The starting design was a nanobody (VHH) modelled against a PadR-family transcription regulator, lying across a mostly helical patch of that target.

Target sequence: MNEITRSYLPMTETAFYILLTLQKVHYGYGIMQDVEKLTNGRIKLGAGTIYGSLSRMEKDQLIEVVGEENRRKSYTATKLGRELLQQEIARISELYHNAIQMEGNNNE

Starting nanobody: QLQLVETGGGLVKPGGSLRLSCVVSGFISSKAAMAWVRQAPGKELEWVSSIELSDGSTYYEDSVKGRFTISTDNAKNTLYLQMSSLKPEDTAVYYCARIDPETISLDYWGQGTQVTVSS

Modelled complex:
């Protein structure tokens, strides 16, 4: 487990969904649209949230810029970022399965 | 034409406080966000804080969280950064800037105001 990924766990929902959408190349506005769709409107990311989150994740090498066109930077998750995402998914999966199991009937 | 002017910088001792102001001249869409960014000598530009103009939501870089507060006063067209518990590593030129909602980039910023934290 990398020191950077350890410091991010448990992830905020904002960081999680941004990183999830960056499993493919995407630009900031597209991330906003995708997160809103994935969460059925529950999470509506503003420009300030996206700018700050991308700045932090880039500094921590969880994402990288892979292009720029018309002043729009395109990002993708790095290997480190993908590893963090998998660790958080495993954490959430453990929580879910333990909760279902302990409600007394193994409903998964 | 959008213009941003920062004021309020100065010399302060560690543990001290300063309030930076950014007077906005011109129109900014409520879909945009405003930010404070800083640049220390010989360092890259660093994001400090953002505020959403639509709902007032705020965000902070980890090293300033709990010490800095971003706010706006729409009646005065002014953005503020209240800084407390200042440390020598906060020494930098501070800029206010607009985050363009279409490109997620800084497209306007001011000339900056110097903050120096020293004994």
């Amino acid at each position: 487990m990398n020191e950077i990924t350890r410091s991010y766990l448990p992830m905020t929902e904002t960081a999680f969904y941004i990183l999830l959408t960056l499993q493919k190349v995407h630009y900031g506005y597209g991330i906003m649209q995708d997160v809103e769709k994935l969460t059925n409107g529950r999470i509506k990311l503003g420009a300030g949230t996206i700018y700050g989150s991308l700045s932090r994740m880039e500094k921590d090498q969880l994402i990288e810029v892979v292009g720029e066109e018309n002043r729009r930077k395109s990002y993708t998750a790095t290997k480190l970022g993908r590893e963090l995402l998998q660790q958080e998914i495993a954490r959430i999966s453990e929580l879910y399965h333990n909760a279902i199991q302990m409600e007394g009937n193994n409903n998964e | 034409q959008l213009q941003l002017v920062e004021t309020g910088g100065g010399l302060v001792k560690p543990g001290g406080s300063l309030r930076l102001s950014c007077v906005v001249s011109g129109f900014i869409s409520s879909k945009a966000a405003m930010a404070w960014v800083r640049q220390a000598p010989g360092k890259e530009l660093e994001w400090v804080s953002s505020i959403e103009l639509s709902d007032g939501s705020t965000y902070y870089e980890d090293s300033v969280k709990g010490r800095f507060t971003i706010s706006t006063d729409n009646a005065k067209n002014t953005l503020y950064l209240q800084m407390s518990s200042l440390k020598p590593e906060d020494t930098a030129v501070y800029y206010c800037a607009r985050i363009d909602p279409e490109t997620i980039s800084l497209d306007y910023w001011g000339q900056g105001t110097q903050v120096t934290v020293s004994s």

All structures and outcomes described here were computed, and none was measured in an experiment. Residues are numbered sequentially along each chain, not by an antibody scheme.

The binder's CDR2 met the start of a target helix, where binder Glu52 hydrogen-bonded to the backbone of target Ala47, Gly48 and Thr49. Ala33 of CDR1 rested on target Ala47, while Ile99, Ile104 and Leu106 of CDR3 gathered around target Tyr51. From the framework, Trp47 lay against target Tyr51 and Gly52, Glu46 and Glu61 formed salt bridges with target Lys59, and Asp62 paired with target Arg56. Each mutant carried one or more swaps in the binder and was made from, and compared with, the current lead, meaning the best design so far.

The first mutant was Ala33Met/Ile99Arg. Both original residues touched target Ala47, and Ile99 also met target Tyr51. It ranked far lower than the starting design, which remained the current lead. No reliable pose emerged, so the reason is a guess: either long side chain may have crowded a close fit, and burying arginine's charge would be costly.

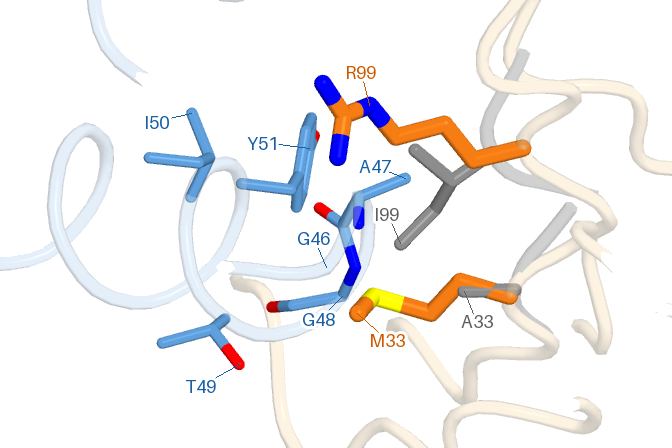
Ala33Met/Ile99Arg laid onto the starting pose near target Ala47 and Tyr51, with old side chains gray, new ones orange and target residues blue. Throughout, dashed lines are the polar contacts of just the one model drawn; the discussion ignores those that don't recur across predictions.

Glu52Asp/Tyr59Phe altered CDR2, where Glu52 bonded to the target's helix backbone and Thr49 side chain, and Tyr59 leaned on that same threonine. This mutant was a better predicted binder and became the current lead. Asp52 kept hydrogen bonds to target Thr49 and the backbone of Ala47 and Gly48, while Phe59 still lay against Thr49. The first turn of a helix has free backbone NH groups that suit a carboxylate, and the shorter aspartate may hold one there with less loss of flexibility. Neither swap was tested alone, however.

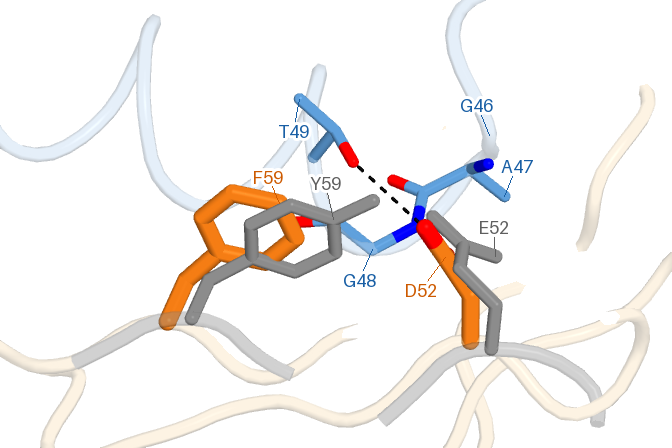
Glu52Asp/Tyr59Phe beside target Gly46, Ala47, Gly48 and Thr49.

Phe59Gln then replaced the ring resting on target Thr49 with a polar amide. The swap was predicted to strengthen binding, so the current lead now carried Asp52 and Gln59. Glutamine preserved the Thr49 contact and added a hydrogen bond to target Arg56, suggesting that this polar spot prefers a polar partner to an aromatic ring.

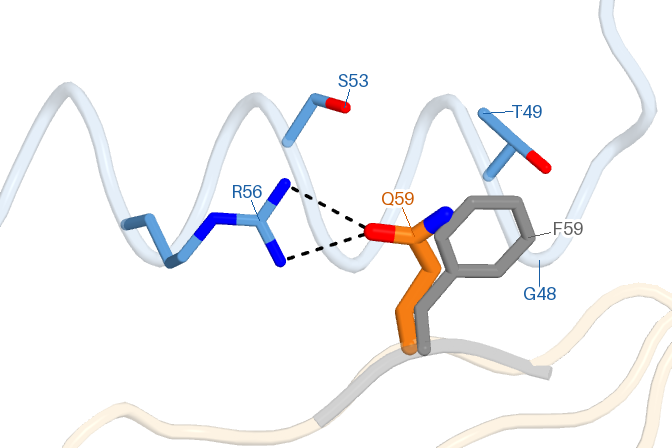
Phe59Gln with target Thr49, Ser53 and Arg56.

In Ile99Phe/Ser105Ile, the outgoing isoleucine sat against target Ala47 and Tyr51, whereas the serine only grazed target Tyr51 and Arg71. The pair underperformed badly in silico. The binder could not be placed with confidence; a rigid ring may be too bulky at position 99, though the other swap could also have contributed.

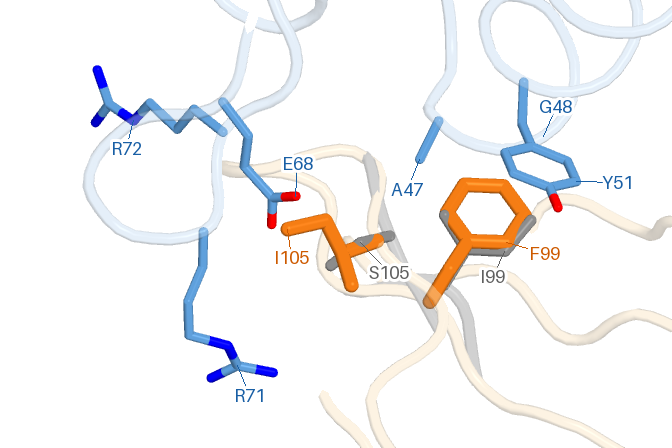
Ile99Phe/Ser105Ile near target Ala47, Tyr51 and Arg71.

Gln59Ser/Thr103Gln shortened the residue bonded to target Arg56 and lengthened a CDR3 residue that now only brushed target Asn70, Arg71 and Arg72. It ranked about level with the current lead and was not kept. Ser59 lost the Arg56 bond and binder Asp52 lost its bond to the target Thr49 backbone, while Gln103 gained one to the backbone of target Asn70. These changes may have cancelled, or the Arg56 bond may matter less than simply having a polar, non-aromatic residue at binder position 59.

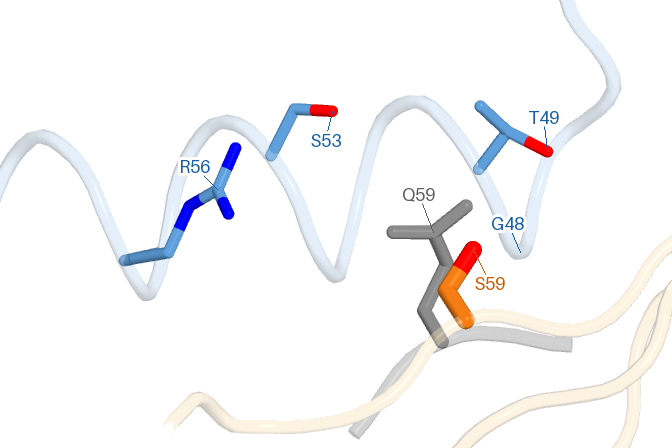
Gln59Ser with target Thr49, Ser53 and Arg56.

Asp52Leu/Ile104Leu changed both the carboxylate at the helix start and an isoleucine nestled among target Gly28, Met32, Ala47, Ile50 and Tyr51. The result was a much poorer predicted binder. Leu52 made no hydrogen bonds and touched only target Gly46, and Leu104 no longer reached target Tyr51. Binder Gln59 also lost its bond to target Arg56, and binder Ile99 its contact with target Ala47. Both lost polar bonds and looser packing are plausible causes.

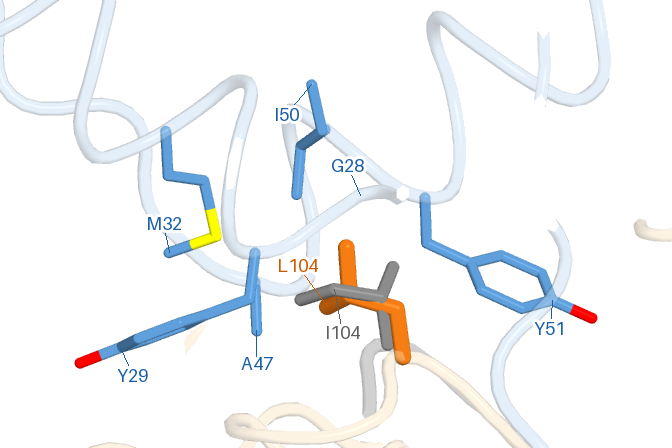
Ile104Leu among target Gly28, Met32, Ala47, Ile50 and Tyr51.

Asp52Leu/Thr103Gln replaced the same hydrogen-bonding aspartate, this time along with the threonine at the interface rim. It ranked far below the current lead. Leu52 again kept only target Gly46, the bond from binder Gln59 to target Arg56 disappeared, and Gln103 made just glancing contact. Since Thr103Gln had been tolerated in another pairing, the likelier cause was leucine's inability to satisfy the target's backbone NH groups.

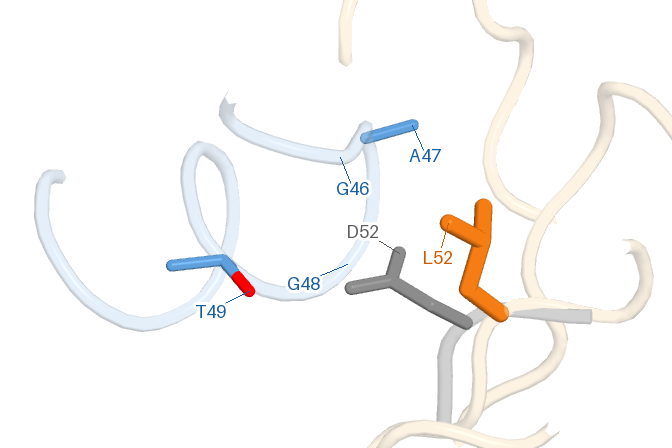
Asp52Leu facing target Gly46 through Thr49.

Ala33Val added two methyl groups to the small CDR1 residue resting on target Ala47. This single swap was predicted to weaken binding greatly. Although larger, valine made only marginal contact with target Ala47 and Gly48. Binder Ser50 lost both its packing and its hydrogen bond at target Gly48, and binder Asp52 lost contact with target Gly46. The branched side chain probably acted as a wedge, holding its neighbors off the helix.

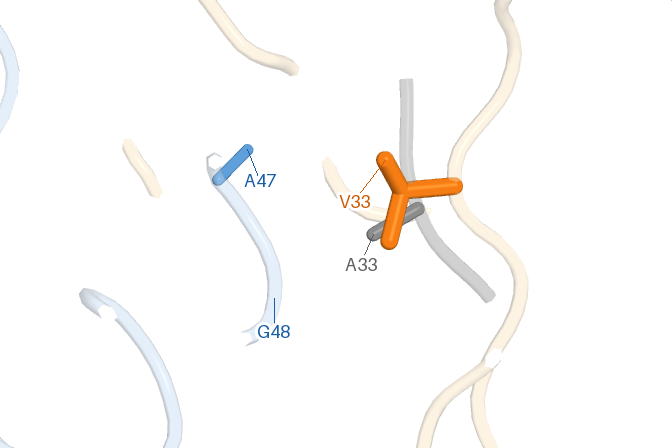
Ala33Val next to target Ala47 and Gly48.

Ile99His/Leu106Ile altered two CDR3 residues lying against target Tyr51, the first of which also touched target Ala47. The mutant underperformed by a wide margin in silico. Both positions kept their partners, and binder Glu102 and Asp107 even gained salt bridges to target Arg72 and Arg71, respectively. Meanwhile, binder Glu46 lost its bridge to target Lys59 and binder Ser50 its bond to target Gly48. This mixed picture does not explain so large a drop, though burying a polar histidine may have been costly.

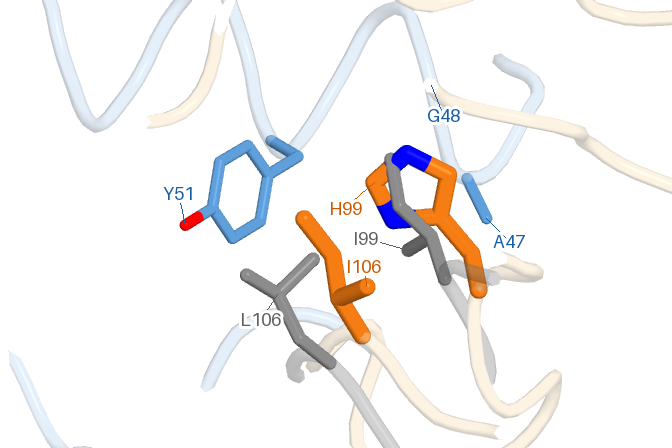
Ile99His/Leu106Ile around target Ala47, Gly48 and Tyr51.

Asp52Ser/Ile104Tyr shrank the residue bonded to the helix start and enlarged the one tucked between target Met32, Ile50 and Tyr51. Predicted binding was far weaker, and no dependable pose was found. Serine may have been an inadequate substitute for the carboxylate, tyrosine may have overfilled the pocket, or both.

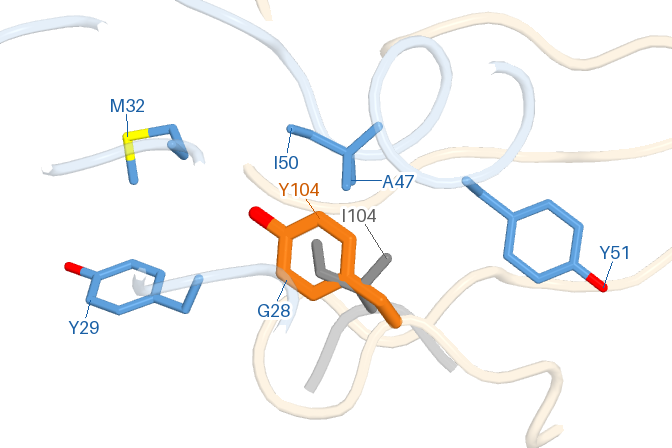
Ile104Tyr among target Gly28, Met32, Ile50 and Tyr51.

Pro101Glu put a charge on a CDR3 position that only skimmed target Tyr29 and Ala47. The ranking was essentially unchanged, and the current lead stayed. Glutamate made similarly faint contact with those residues and target Met32, so this side chain probably contributed little to the interface.

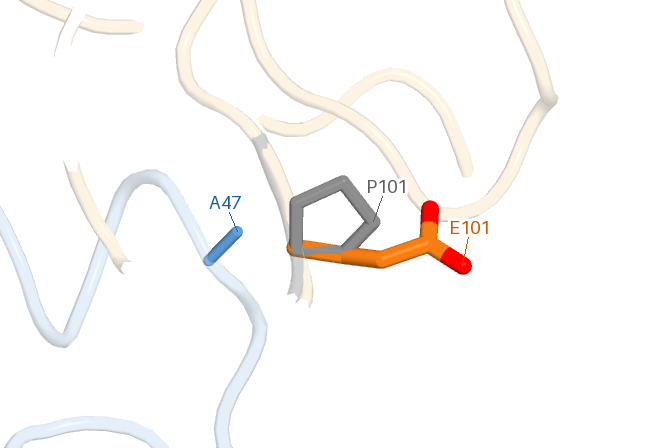
Pro101Glu near target Ala47.

Ile99Leu/Asp107Asn moved the branch point of the side chain touching target Ala47 and Tyr51, and neutralized an aspartate lying just within reach of target Arg71. This was a far poorer predicted binder. Leu99 retained Tyr51 but lost Ala47, while Asn107 stayed in slight contact with Arg71. Isoleucine's exact shape may matter here, although removing a negative charge near an arginine could also have hurt.

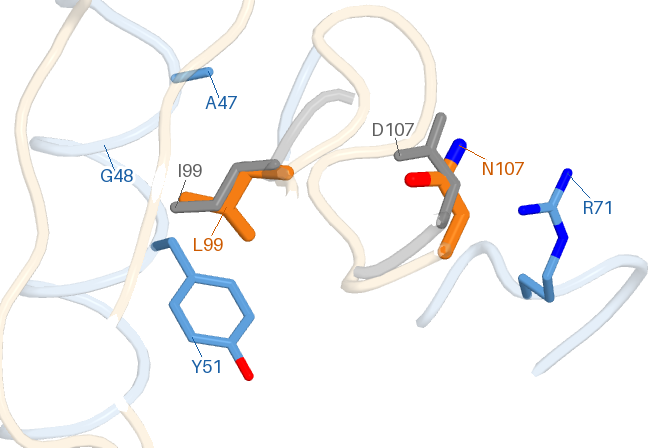
Ile99Leu/Asp107Asn with target Ala47, Tyr51 and Arg71.

Ile104Asp changed only the residue seated among target Gly28, Met32, Ala47, Ile50 and Tyr51. It ranked much lower. Aspartate formed hydrogen bonds to the backbone of target Gly28 and Tyr29, but of the original packing only Gly28 remained. The new bonds apparently could not repay the lost hydrophobic contact and the cost of taking a charge out of water.

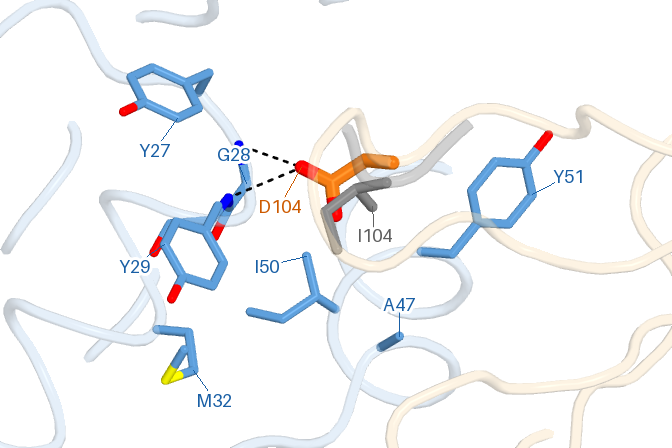
Ile104Asp among target Gly28, Tyr29, Met32 and Tyr51.

Glu102Lys reversed a CDR3 charge. The glutamate had paired with target Arg72 in the starting design, but in the current lead it merely brushed target Tyr29. Predicted binding was about the same, and the swap was not carried forward. Lysine lightly touched target Tyr29 and Arg72, and the tolerance of either charge suggests a side chain left largely in solvent.

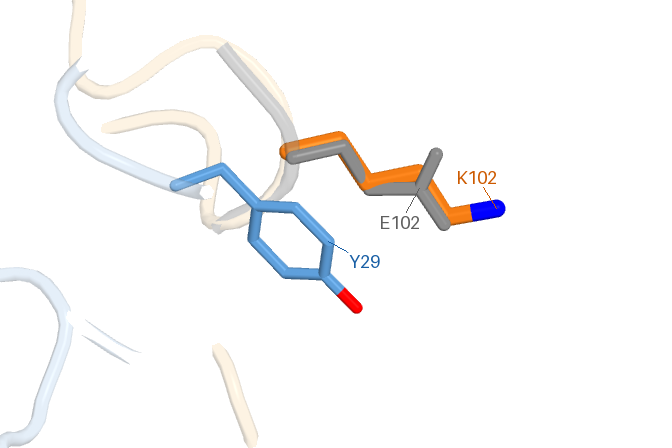
Glu102Lys beside target Tyr29.

Ile99Phe/Pro101Arg replaced the isoleucine against target Ala47 and Tyr51 and the proline skimming target Tyr29 and Ala47. It heavily underperformed the current lead in silico and gave no trustworthy pose. Phe99 had now fared badly with different partners, which points toward crowding at that position, although an effect of Arg101 cannot be excluded.

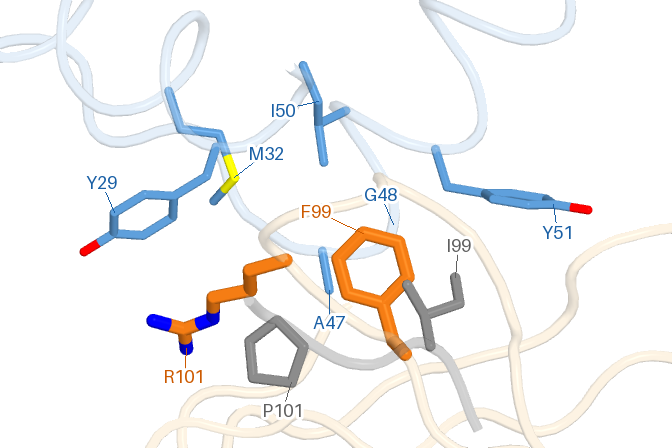
Ile99Phe/Pro101Arg near target Tyr29, Met32, Ala47 and Tyr51.

Asp100Glu/Leu106Glu lengthened a CDR3 aspartate that grazed target Arg71 and placed an acid where leucine lay on target Tyr51. Together the swaps were predicted to weaken binding sharply. Glu100 had no consistent target contact, while Glu106 still touched Tyr51 and even hydrogen-bonded to it. However, binder Ile99 came away from target Ala47, and binder Gln59 lost its bond to target Arg56. A charge beside the hydrophobic cluster may have unsettled the wider fit.

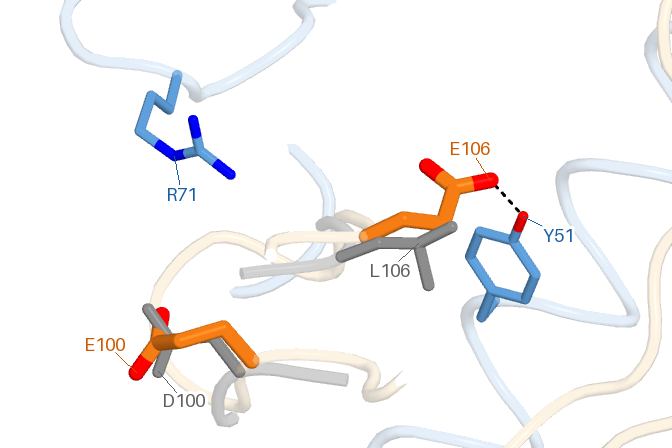
Asp100Glu/Leu106Glu with target Tyr51 and Arg71.

Asp52His/Glu102Asp exchanged the carboxylate at the helix start for a ring and shortened the glutamate brushing target Tyr29. The mutant ranked far lower. His52 kept backbone bonds to target Ala47 and Gly48 but none to Thr49, and Asp102 remained peripheral. Binder Ala33, Trp47 and Gln59 lost their interactions with target Ala47, Ser55 and Arg56, respectively. Since position 102 had accepted even lysine, the bulkier histidine is the more probable cause.

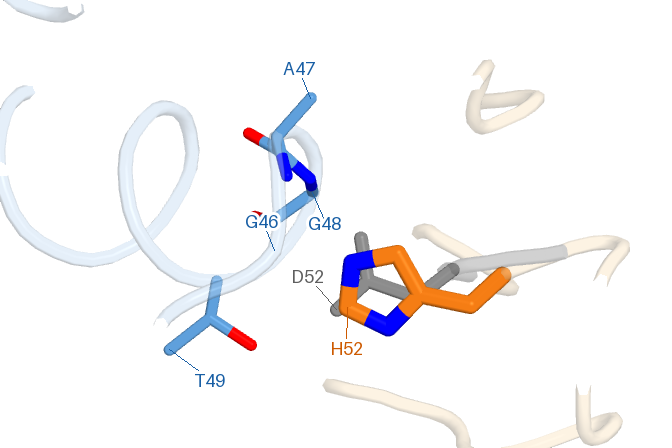
Asp52His facing target Gly46 through Thr49.

The best design overall was therefore Glu52Asp/Tyr59Gln, reached by way of Phe59. It ranked higher than the starting design, and its interface was predicted with moderate confidence.

Final nanobody: QLQLVETGGGLVKPGGSLRLSCVVSGFISSKAAMAWVRQAPGKELEWVSSIDLSDGSTQYEDSVKGRFTISTDNAKNTLYLQMSSLKPEDTAVYYCARIDPETISLDYWGQGTQVTVSS

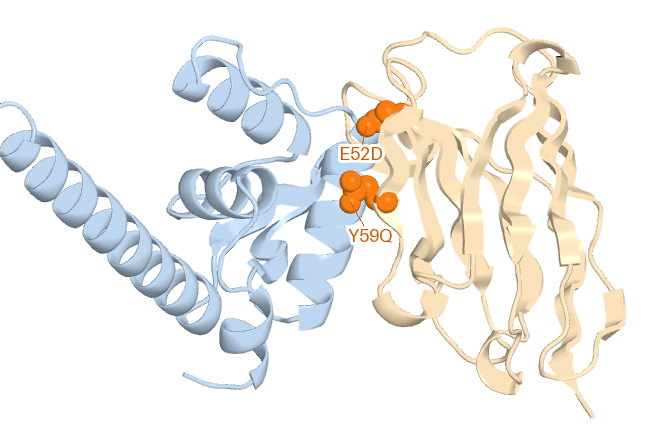
The final complex, with the target pale blue, the binder pale orange and the Glu52Asp/Tyr59Gln side chains as orange spheres.

The predictions favor a binder that caps the target helix at Ala47 to Thr49 with a carboxylate at binder position 52, with aspartate in the best design, and leaves room for close approach with small Ala33 and Ser50. At binder position 59 they favor a polar side chain, such as glutamine reaching toward target Arg56. Around target Tyr51 they favor closely fitted hydrophobic residues, namely binder Ile99, Ile104, Leu106 and Trp47, with binder Glu46 and Glu61 facing target Lys59. Binder positions 101 and 102 appear more forgiving.

The clearest things to avoid are added bulk at binder position 33 and an acid at 104, where valine and aspartate each sharply weakened predicted binding on their own. Paired swaps also argue, less directly, against removing the acid at 52, replacing Ile99 or Ile104 even with leucine, or putting a charge at 106. In these models, extra hydrogen bonds and salt bridges did not rescue a design whose central fit had been disturbed.